A phenylalanine set in a loop, with an arginine beside it, is the landmark of this site on a WYL domain-containing protein from Bacillaceae. Nearby are an open strand edge, more basic side chains and a hydrophobic patch. All structures and binding effects described here are computed predictions, and none has been measured.

Target sequence: MIRIIERSLVDRCPIEIIYMNSELECSKRRILVKKVQKEYILAYCYFRKDIRNFRIHDILAASPILFHSGRTLSRPDYTK

Starting minibinder, 78 residues: NFEKEVERVYKIMSEIVEELKKKFKVKLMIFGLDAKPINVGGKPAIDFIPEVIAKVKSKKQGLKIMYDFDEMLEERLQ

Co-folded model of the target and the binder:
Amino acid sequence: MIRIIERSLVDRCPIEIIYMNSELECSKRRILVKKVQKEYILAYCYFRKDIRNFRIHDILAASPILFHSGRTLSRPDYTK
Amino acid sequence: NFEKEVERVYKIMSEIVEELKKKFKVKLMIFGLDAKPINVGGKPAIDFIPEVIAKVKSKKQGLKIMYDFDEMLEERLQ
């Protein structure tokens, strides 16, 4: 997971995360990692069009975004 | 043709959301379906950027819902 987040920062490529906030809201969203800190990341959220903090411990999964030939939709590949 | 395919995909996603709401008895929503035409390996495709949000009872449930969403979508777009 952390390797995928670091790749997003270094390669400047979007990733998809599954995130759980303190209010038991689980979300799946596309982000671009801007900064990695000890407990948090700063990332651009594509749908919200803003920069947000995400607590690393609350990121449940992260995946690079992979596009599949012949498909009408991009589908992230979640690897652990 | 692009616009019709976007509508088809959005309908499928909405149906999946309704099915998952019933299966897990949770509040589940899909927001902001941005879509743009792209090329993948020289073939036309559509890049969708939805945000899916669920009110869940646990991390495990949250993961299962999001994985089920992806699996159901892949299955129905074949």
């Amino acid at each position: 997971m952390i390797r995928i987040i670091e790749r997003s920062l270094v390669d400047r490529c979007p990733i998809e995360i599954i995130y759980m906030n303190s209010e038991l809201e689980c979300s799946k969203r596309r982000i671009l990692v801007k900064k990695v800190q000890k407990e948090y990341i700063l990332a651009y959220c594509y749908f919200r069009k803003d920069i947000r903090n995400f607590r690393i411990h609350d990121i449940l999964a992260a995946s690079p975004i992979l596009f599949h030939s012949g498909r009408t939709l991009s589908r992230p590949d979640y690897t652990k | 043709n692009f616009e019709k395919e976007v509508e088809r995909v959005y309908k499928i996603m909405s149906e999946i959301v309704e099915e998952l709401k019933k299966k897990f008895k949770v509040k589940l929503m899909i927001f902001g379906l941005d879509a743009k035409p792209i090329n993948v390996g020289g073939k036309p495709a559509i890049d969708f950027i939805p945000e899916v949000i669920a009110k869940v009872k646990s991390k495990k449930q949250g993961l299962k819902i999001m994985y089920d969403f992806d699996e159901m979508l892949e299955e129905r777009l074949q």

The binder's second strand pairs with the target's edge, with backbone hydrogen bonds from binder Val52, Ala54 and the adjoining Val56 to target Lys28, Cys26 and Leu24. Binder Asp47 forms a salt bridge with target Arg30, as binder Glu51 does with target Arg29 and Arg48. The second helix covers target Ile18, Met20 and Leu60, while binder Phe31 rests against the landmark, target Phe47. Each design is made from and compared with the reference, the best binder so far, initially this one.

## Design 1: positions 5 and 69

When glutamate 5 to aspartate and phenylalanine 69 to tyrosine are applied, predicted binding weakens sharply. In the reference, binder Glu5 on the first helix has no lasting target contact, and binder Phe69 on the second only grazes target Lys28. The variant cannot be placed reliably, so its contacts offer no explanation.

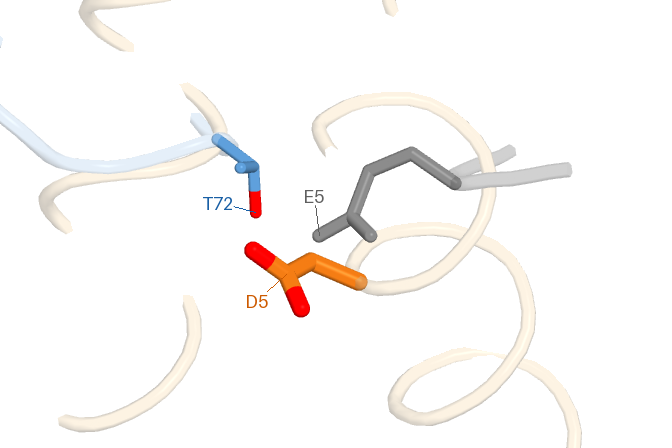
Glutamate 5 to aspartate near target Thr72, overlaid on the reference pose, with the old side chain gray, the new one orange and the target blue. The close-ups each come from a single predicted structure, whose polar contacts are dashed; the text goes by what most predictions agree on, which may be fewer bonds.

## Design 2: positions 49 and 56

Our model estimates that isoleucine 49 to aspartate with valine 56 to methionine diminishes binding. On the second strand, binder Asp49 keeps contact with target Arg30 and adds a salt bridge. In the loop, binder Met56 retains valine's contacts and spreads onto target Leu24 and Glu25, while binder Lys55 loses its hydrogen bond to target Glu23. The gains may not repay the cost of desolvating a charge or ordering a flexible side chain.

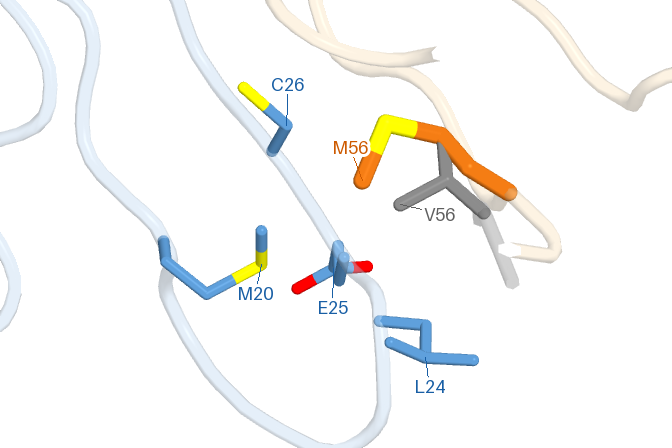
Valine 56 to methionine, with target Met20, Leu24, Glu25 and Cys26.

## Design 3: positions 50 and 74

With proline 50 to isoleucine and glutamate 74 to lysine, the binder is predicted to bind more strongly than the reference. Binder Ile50 only brushes target Lys28, Arg29 and Arg30, and binder Lys74 on the second helix gives up glutamate's salt bridge to target Arg71. Binder Ile53 gains contact with target Glu25. Isoleucine may suit the pairing strand better than proline, though the two effects are not separated. Both substitutions enter the new reference.

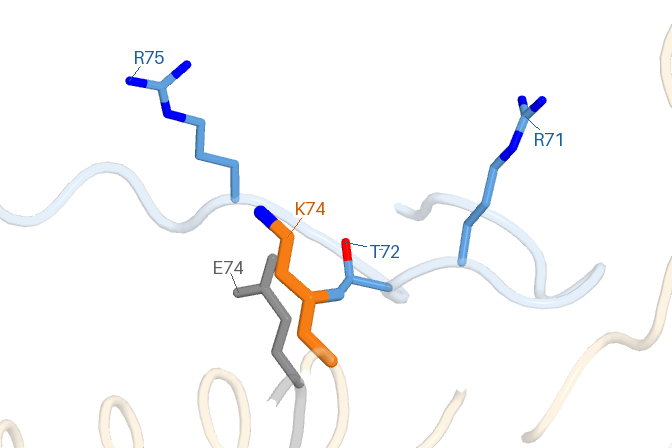
Glutamate 74 to lysine, with target Arg71, Thr72 and Arg75.

## Design 4: positions 52 and 70

When valine 52 to glutamate and aspartate 70 to lysine are applied, binding is expected to weaken greatly. Both original residues engage target Lys28, binder Val52 through backbone pairing and packing, binder Asp70 through a salt bridge. No dependable pose emerges. A lysine facing a lysine, or a charge in valine's packed position, could be responsible.

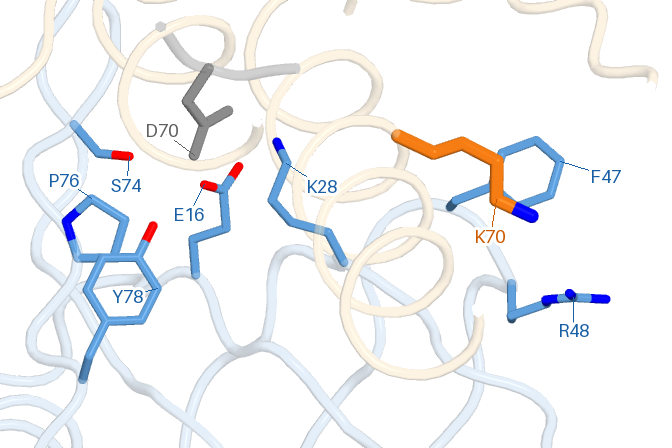
Aspartate 70 to lysine, overlaid on the reference pose, with target residues including Glu16 and Lys28.

## Design 5: positions 46 and 50

Our model estimates that isoleucine 46 to threonine with isoleucine 50 to proline greatly diminishes binding. Binder Ile46 pairs with the backbone of target His68 in the reference, whereas threonine only skims the target's tail. The binder moves, losing its contacts with target Phe67 and its salt bridge to target Arg30. Proline may again disturb the strand, but threonine could share the blame.

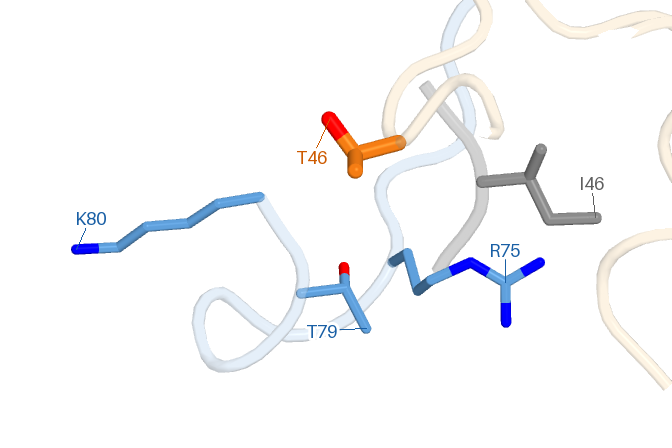
Isoleucine 46 to threonine, with the old binder overlaid on the new pose, near target Arg75, Thr79 and Lys80.

## Design 6: positions 5 and 31

With glutamate 5 to aspartate and phenylalanine 31 to tyrosine, predicted binding is about as strong as the reference's. Binder Asp5 loses the hydrogen bond glutamate now makes to target His68, while binder Tyr31 keeps an aromatic ring against target Phe47. Neither is kept. Tolerance of aspartate here points to position 69 as the likelier problem in design 1.

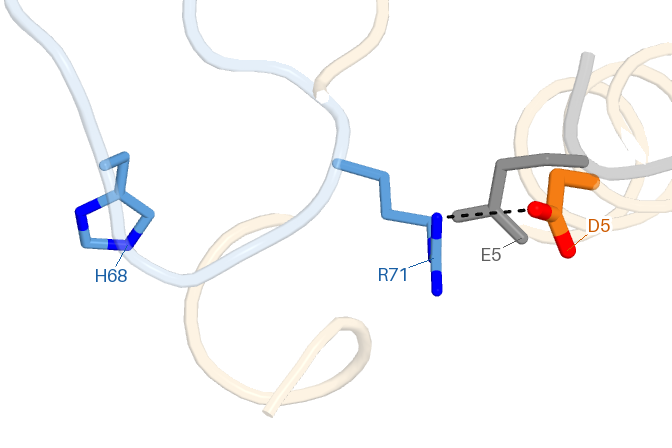
Glutamate 5 to aspartate, with target His68 and Arg71.

## Design 7: positions 31 and 53

When phenylalanine 31 to methionine and isoleucine 53 to arginine are applied, modelled binding persists essentially unchanged. Binder Met31 meets target Phe47 more lightly than the ring does, and binder position 53 trades contact with target Glu25 for a positive charge near target Arg48. Both changes look unfavorable, so the contacts do not explain the tolerance. The reference stands.

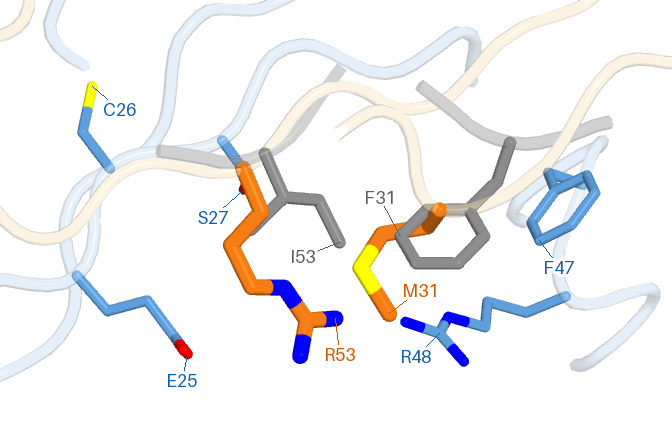
Isoleucine 53 to arginine and phenylalanine 31 to methionine, with target residues including Glu25, Phe47 and Arg48.

## Design 8: positions 54 and 77

Our model estimates that alanine 54 to glutamate with leucine 77 to tyrosine sharply reduces binding. Binder position 54 loses its backbone pairing with target Cys26, and binder position 77, at the second helix's end, leaves target His68. The binder settles differently and releases target Phe67. A long, charged side chain may fit poorly at this point in the paired strand.

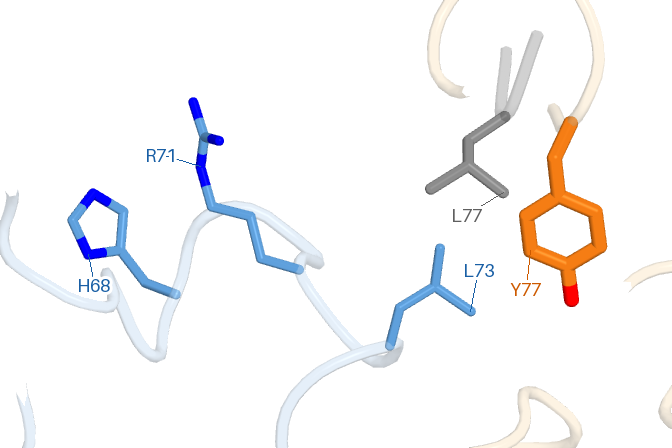
Leucine 77 to tyrosine, with target His68, Arg71 and Leu73.

## Design 9: positions 59 and 67

Carrying lysine 59 to histidine and tyrosine 67 to asparagine, this binder is predicted to bind more strongly than the reference. On the second helix, binder His59 covers target Met20 and Leu60 as lysine does. Binder Tyr67 lies against target Tyr78 in the reference, while the smaller asparagine just reaches target Ile18. Binder Ile49 moves from target Arg30 to target Tyr46 and Phe47, and binder Asp34 replaces binder Phe31 against that phenylalanine. Seating isoleucine against aromatic rings may help. Both substitutions are carried forward.

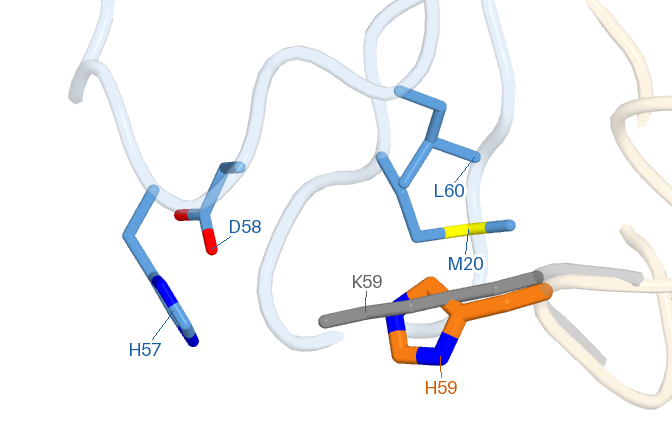
Lysine 59 to histidine, with target Met20, His57, Asp58 and Leu60.

## Design 10: positions 34 and 52

When aspartate 34 to asparagine and valine 52 to isoleucine are applied, predicted binding falls steeply. Binder Ile52 keeps the backbone pairing with target Lys28 and adds side-chain contact, but binder residues 34 and 49 both leave target Phe47. Even one extra carbon may crowd the paired strand, although the asparagine could also contribute.

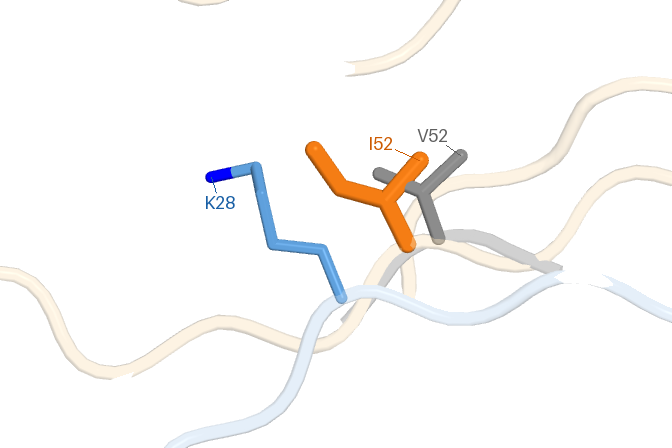
Valine 52 to isoleucine, with target Lys28.

## Design 11: positions 48 and 51

Our model estimates that phenylalanine 48 to tryptophan with glutamate 51 to asparagine greatly weakens binding. Binder Trp48 keeps its backbone hydrogen bond to target Arg30 but loses target Leu73. Binder Asn51 still touches target Phe47, yet cannot form glutamate's salt bridges to target Arg29 and Arg48, and the binder repositions. Removing the acid from this basic cluster is a plausible cause.

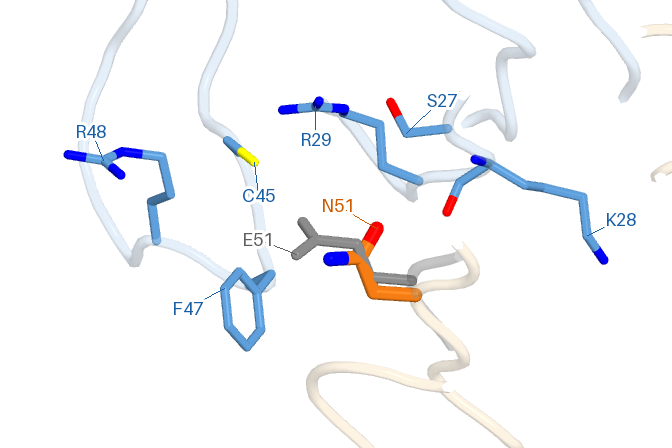
Glutamate 51 to asparagine, with target residues including Arg29, Phe47 and Arg48.

## Design 12: positions 8 and 50

With arginine 8 to serine and isoleucine 50 to methionine, the binder is expected to bind more weakly than the reference. Binder Ser8 removes a first-helix positive charge near target Arg71, which ought to help. Binder Met50, like isoleucine, hardly meets the target, and binder Phe31 replaces binder Asp34 against target Phe47. Taken with the proline results, this suggests position 50 favors a beta-branched strand former.

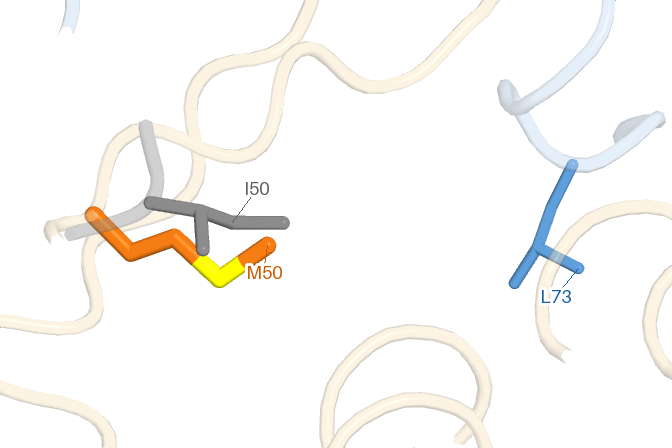
Isoleucine 50 to methionine, with target Leu73.

## Design 13: positions 34 and 47

When aspartate 34 to leucine and aspartate 47 to glutamate are applied, computed binding weakens greatly. Binder Leu34 still meets target Phe47, and binder Glu47 preserves the salt bridge to target Arg30. However, binder Ile49 and Glu51 both lose contact with target Phe47, suggesting that the larger side chains disturb the fit around that ring.

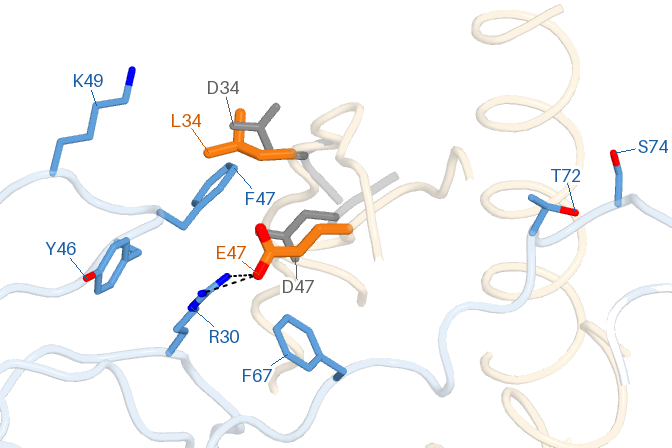
Aspartate 47 to glutamate and aspartate 34 to leucine, with target residues including Arg30, Tyr46, Phe47 and Phe67.

## Design 14: positions 54 and 69

Our model estimates that alanine 54 to lysine with phenylalanine 69 to methionine severely diminishes binding. In the reference, binder Ala54 pairs with target Cys26, while binder Phe69 has no regular target partner. The variant has no trustworthy placement. Both positions figure in earlier large losses, so either substitution could be responsible.

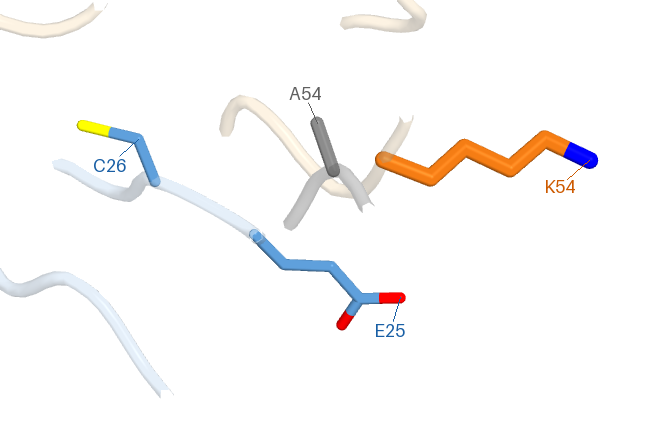
Alanine 54 to lysine, with target Glu25 and Cys26.

## Design 15: positions 5 and 69

With glutamate 5 to aspartate and phenylalanine 69 to lysine, this binder is predicted to bind far more weakly than the reference. Binder position 5 exchanges its current salt bridge to target Arg71 for contact with target Leu73. Binder Lys69 grazes target Lys28, and binder Ile49 leaves target Tyr46. Every replacement of binder Phe69 accompanies a large loss, so its ring may support the binder's own fold.

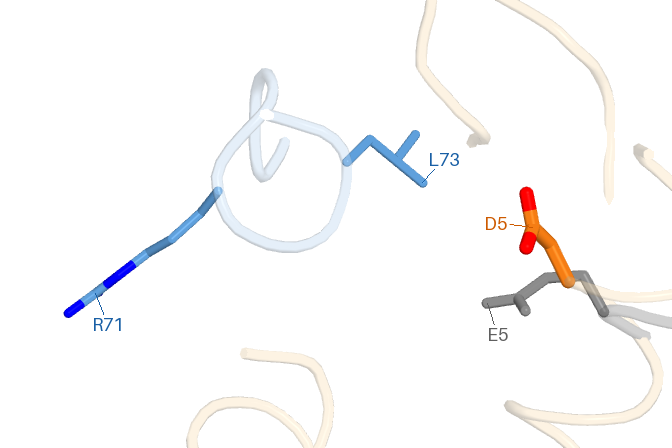
Glutamate 5 to aspartate, with target Arg71 and Leu73.

## Design 16: positions 34 and 59

When aspartate 34 to asparagine and histidine 59 to lysine are applied, predicted binding stays about level. Binder Asn34 remains against target Phe47, and binder Lys59 against target Met20 and Leu60. Neither is adopted. Unless their effects cancel, this implicates binder Ile52 in the loss of design 10 and binder Asn67 in the gain of design 9.

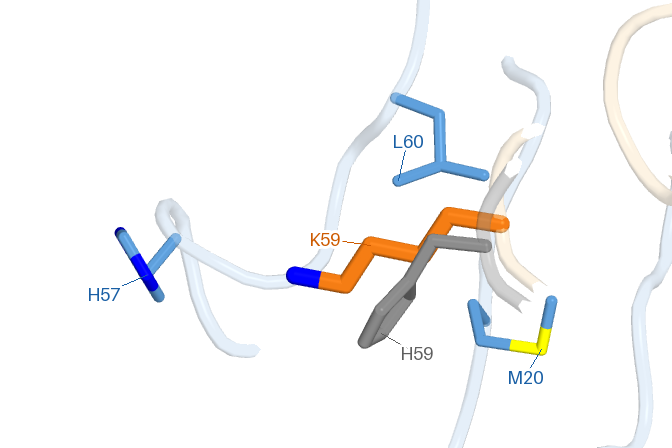
Histidine 59 to lysine, with target Met20, His57 and Leu60.

## Design 17: positions 66 and 78

Our model estimates that methionine 66 to tryptophan with glutamine 78 to glutamate reduces binding. Binder Met66 reaches from the second helix to target Ile18, Cys26, Ser27 and Lys28. Tryptophan adds a hydrogen bond to target Cys26's backbone but loses target Ser27, and binder Ile53 leaves target Glu25. The binder's terminal residue stays unengaged either way. A rigid ring may fit this surface less well than flexible methionine.

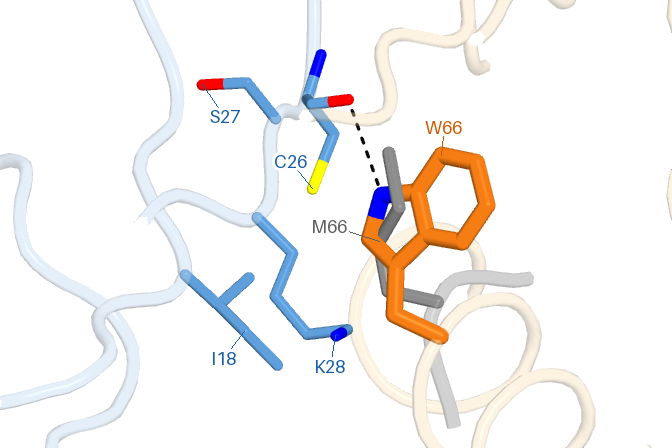
Methionine 66 to tryptophan, with target Ile18, Cys26, Ser27 and Lys28.

## Design 18: positions 55 and 63

With lysine 55 to histidine and leucine 63 to valine, the binder is expected to bind about as strongly as the reference. Binder position 55 transfers its hydrogen bonding and packing from target Glu23 and Leu24 to target Glu25. On the helix, the shorter binder Val63 keeps target Leu60 but misses target Ile18. The changes may be minor or offsetting, and neither is retained.

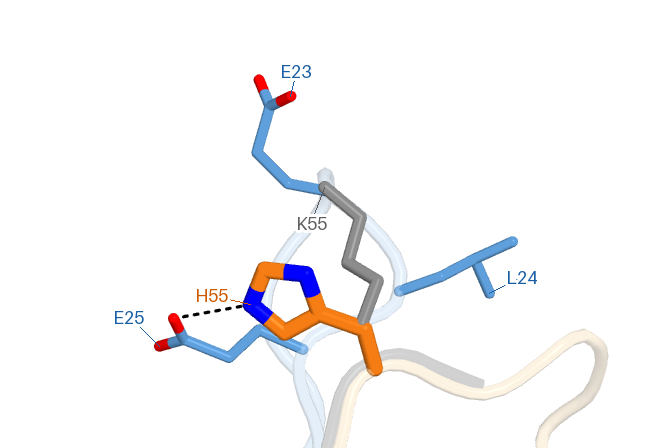
Lysine 55 to histidine, with target Glu23, Leu24 and Glu25.

## Design 19: positions 5 and 73

When glutamate 5 to glycine and leucine 73 to phenylalanine are applied, modelled binding holds roughly steady. Binder Gly5 gives up the salt bridge to target Arg71, suggesting that it is dispensable. Binder position 73 on the second helix stays off the interface, and binder Asp70 loses its packing against target Lys28. The reference is unchanged.

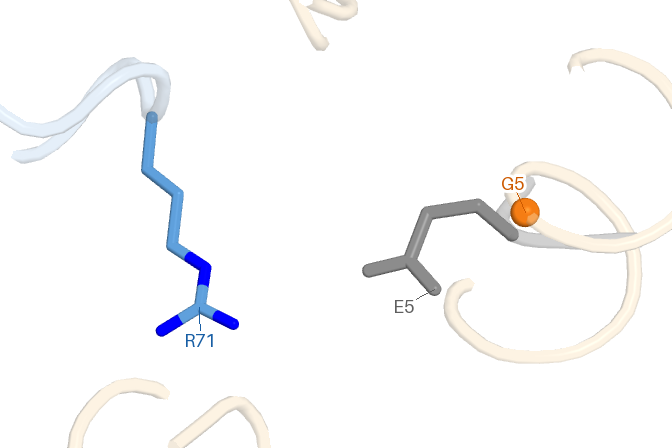
Glutamate 5 to glycine, with target Arg71.

## What the predictions favor

Design 9 is the best overall, with a confidently modelled interface and predicted binding far stronger than at the start. It carries proline 50 to isoleucine, lysine 59 to histidine, tyrosine 67 to asparagine and glutamate 74 to lysine.

Final sequence: NFEKEVERVYKIMSEIVEELKKKFKVKLMIFGLDAKPINVGGKPAIDFIIEVIAKVKSHKQGLKIMNDFDEMLKERLQ

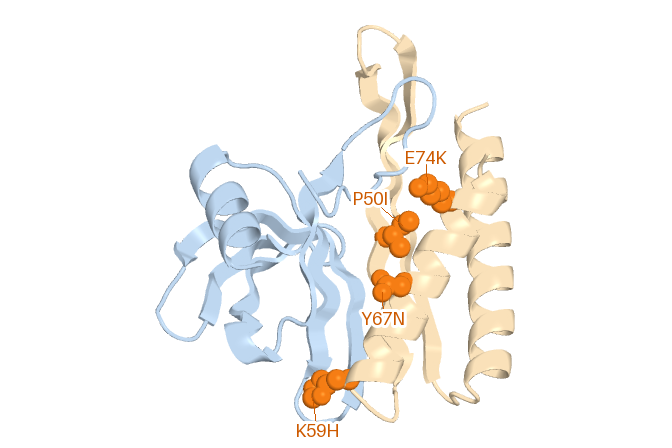
The final complex, with the target pale blue, the binder pale orange and side chains that differ from the start as orange spheres.

Because substitutions come in pairs, preferences at single positions remain inferences. The predictions favor a regular binder strand along the target's edge from Leu24 to Arg30, with isoleucine at 50 and compact residues at 52, 54 and 56, namely valine, alanine and valine. Binder Asp47 and Glu51 supply acids for the target's arginines, as binder Asp70 does for target Lys28. Hydrophobic contacts surround the strand: binder Ile49 on target Tyr46 and Phe47, binder Ile38 and Val40 on target Phe67, binder Phe48 on target Leu73, and flexible binder Met66 on target Ile18.

The predictions also favor keeping binder Phe69 and probably a small polar residue at 67, while binder positions 5, 31, 53, 55, 59, 63 and 73 tolerate some variation. They disfavor proline in the pairing strand, added bulk or charge at 52 and 54, loss of the acids at 51 and 70, and a large ring at 66.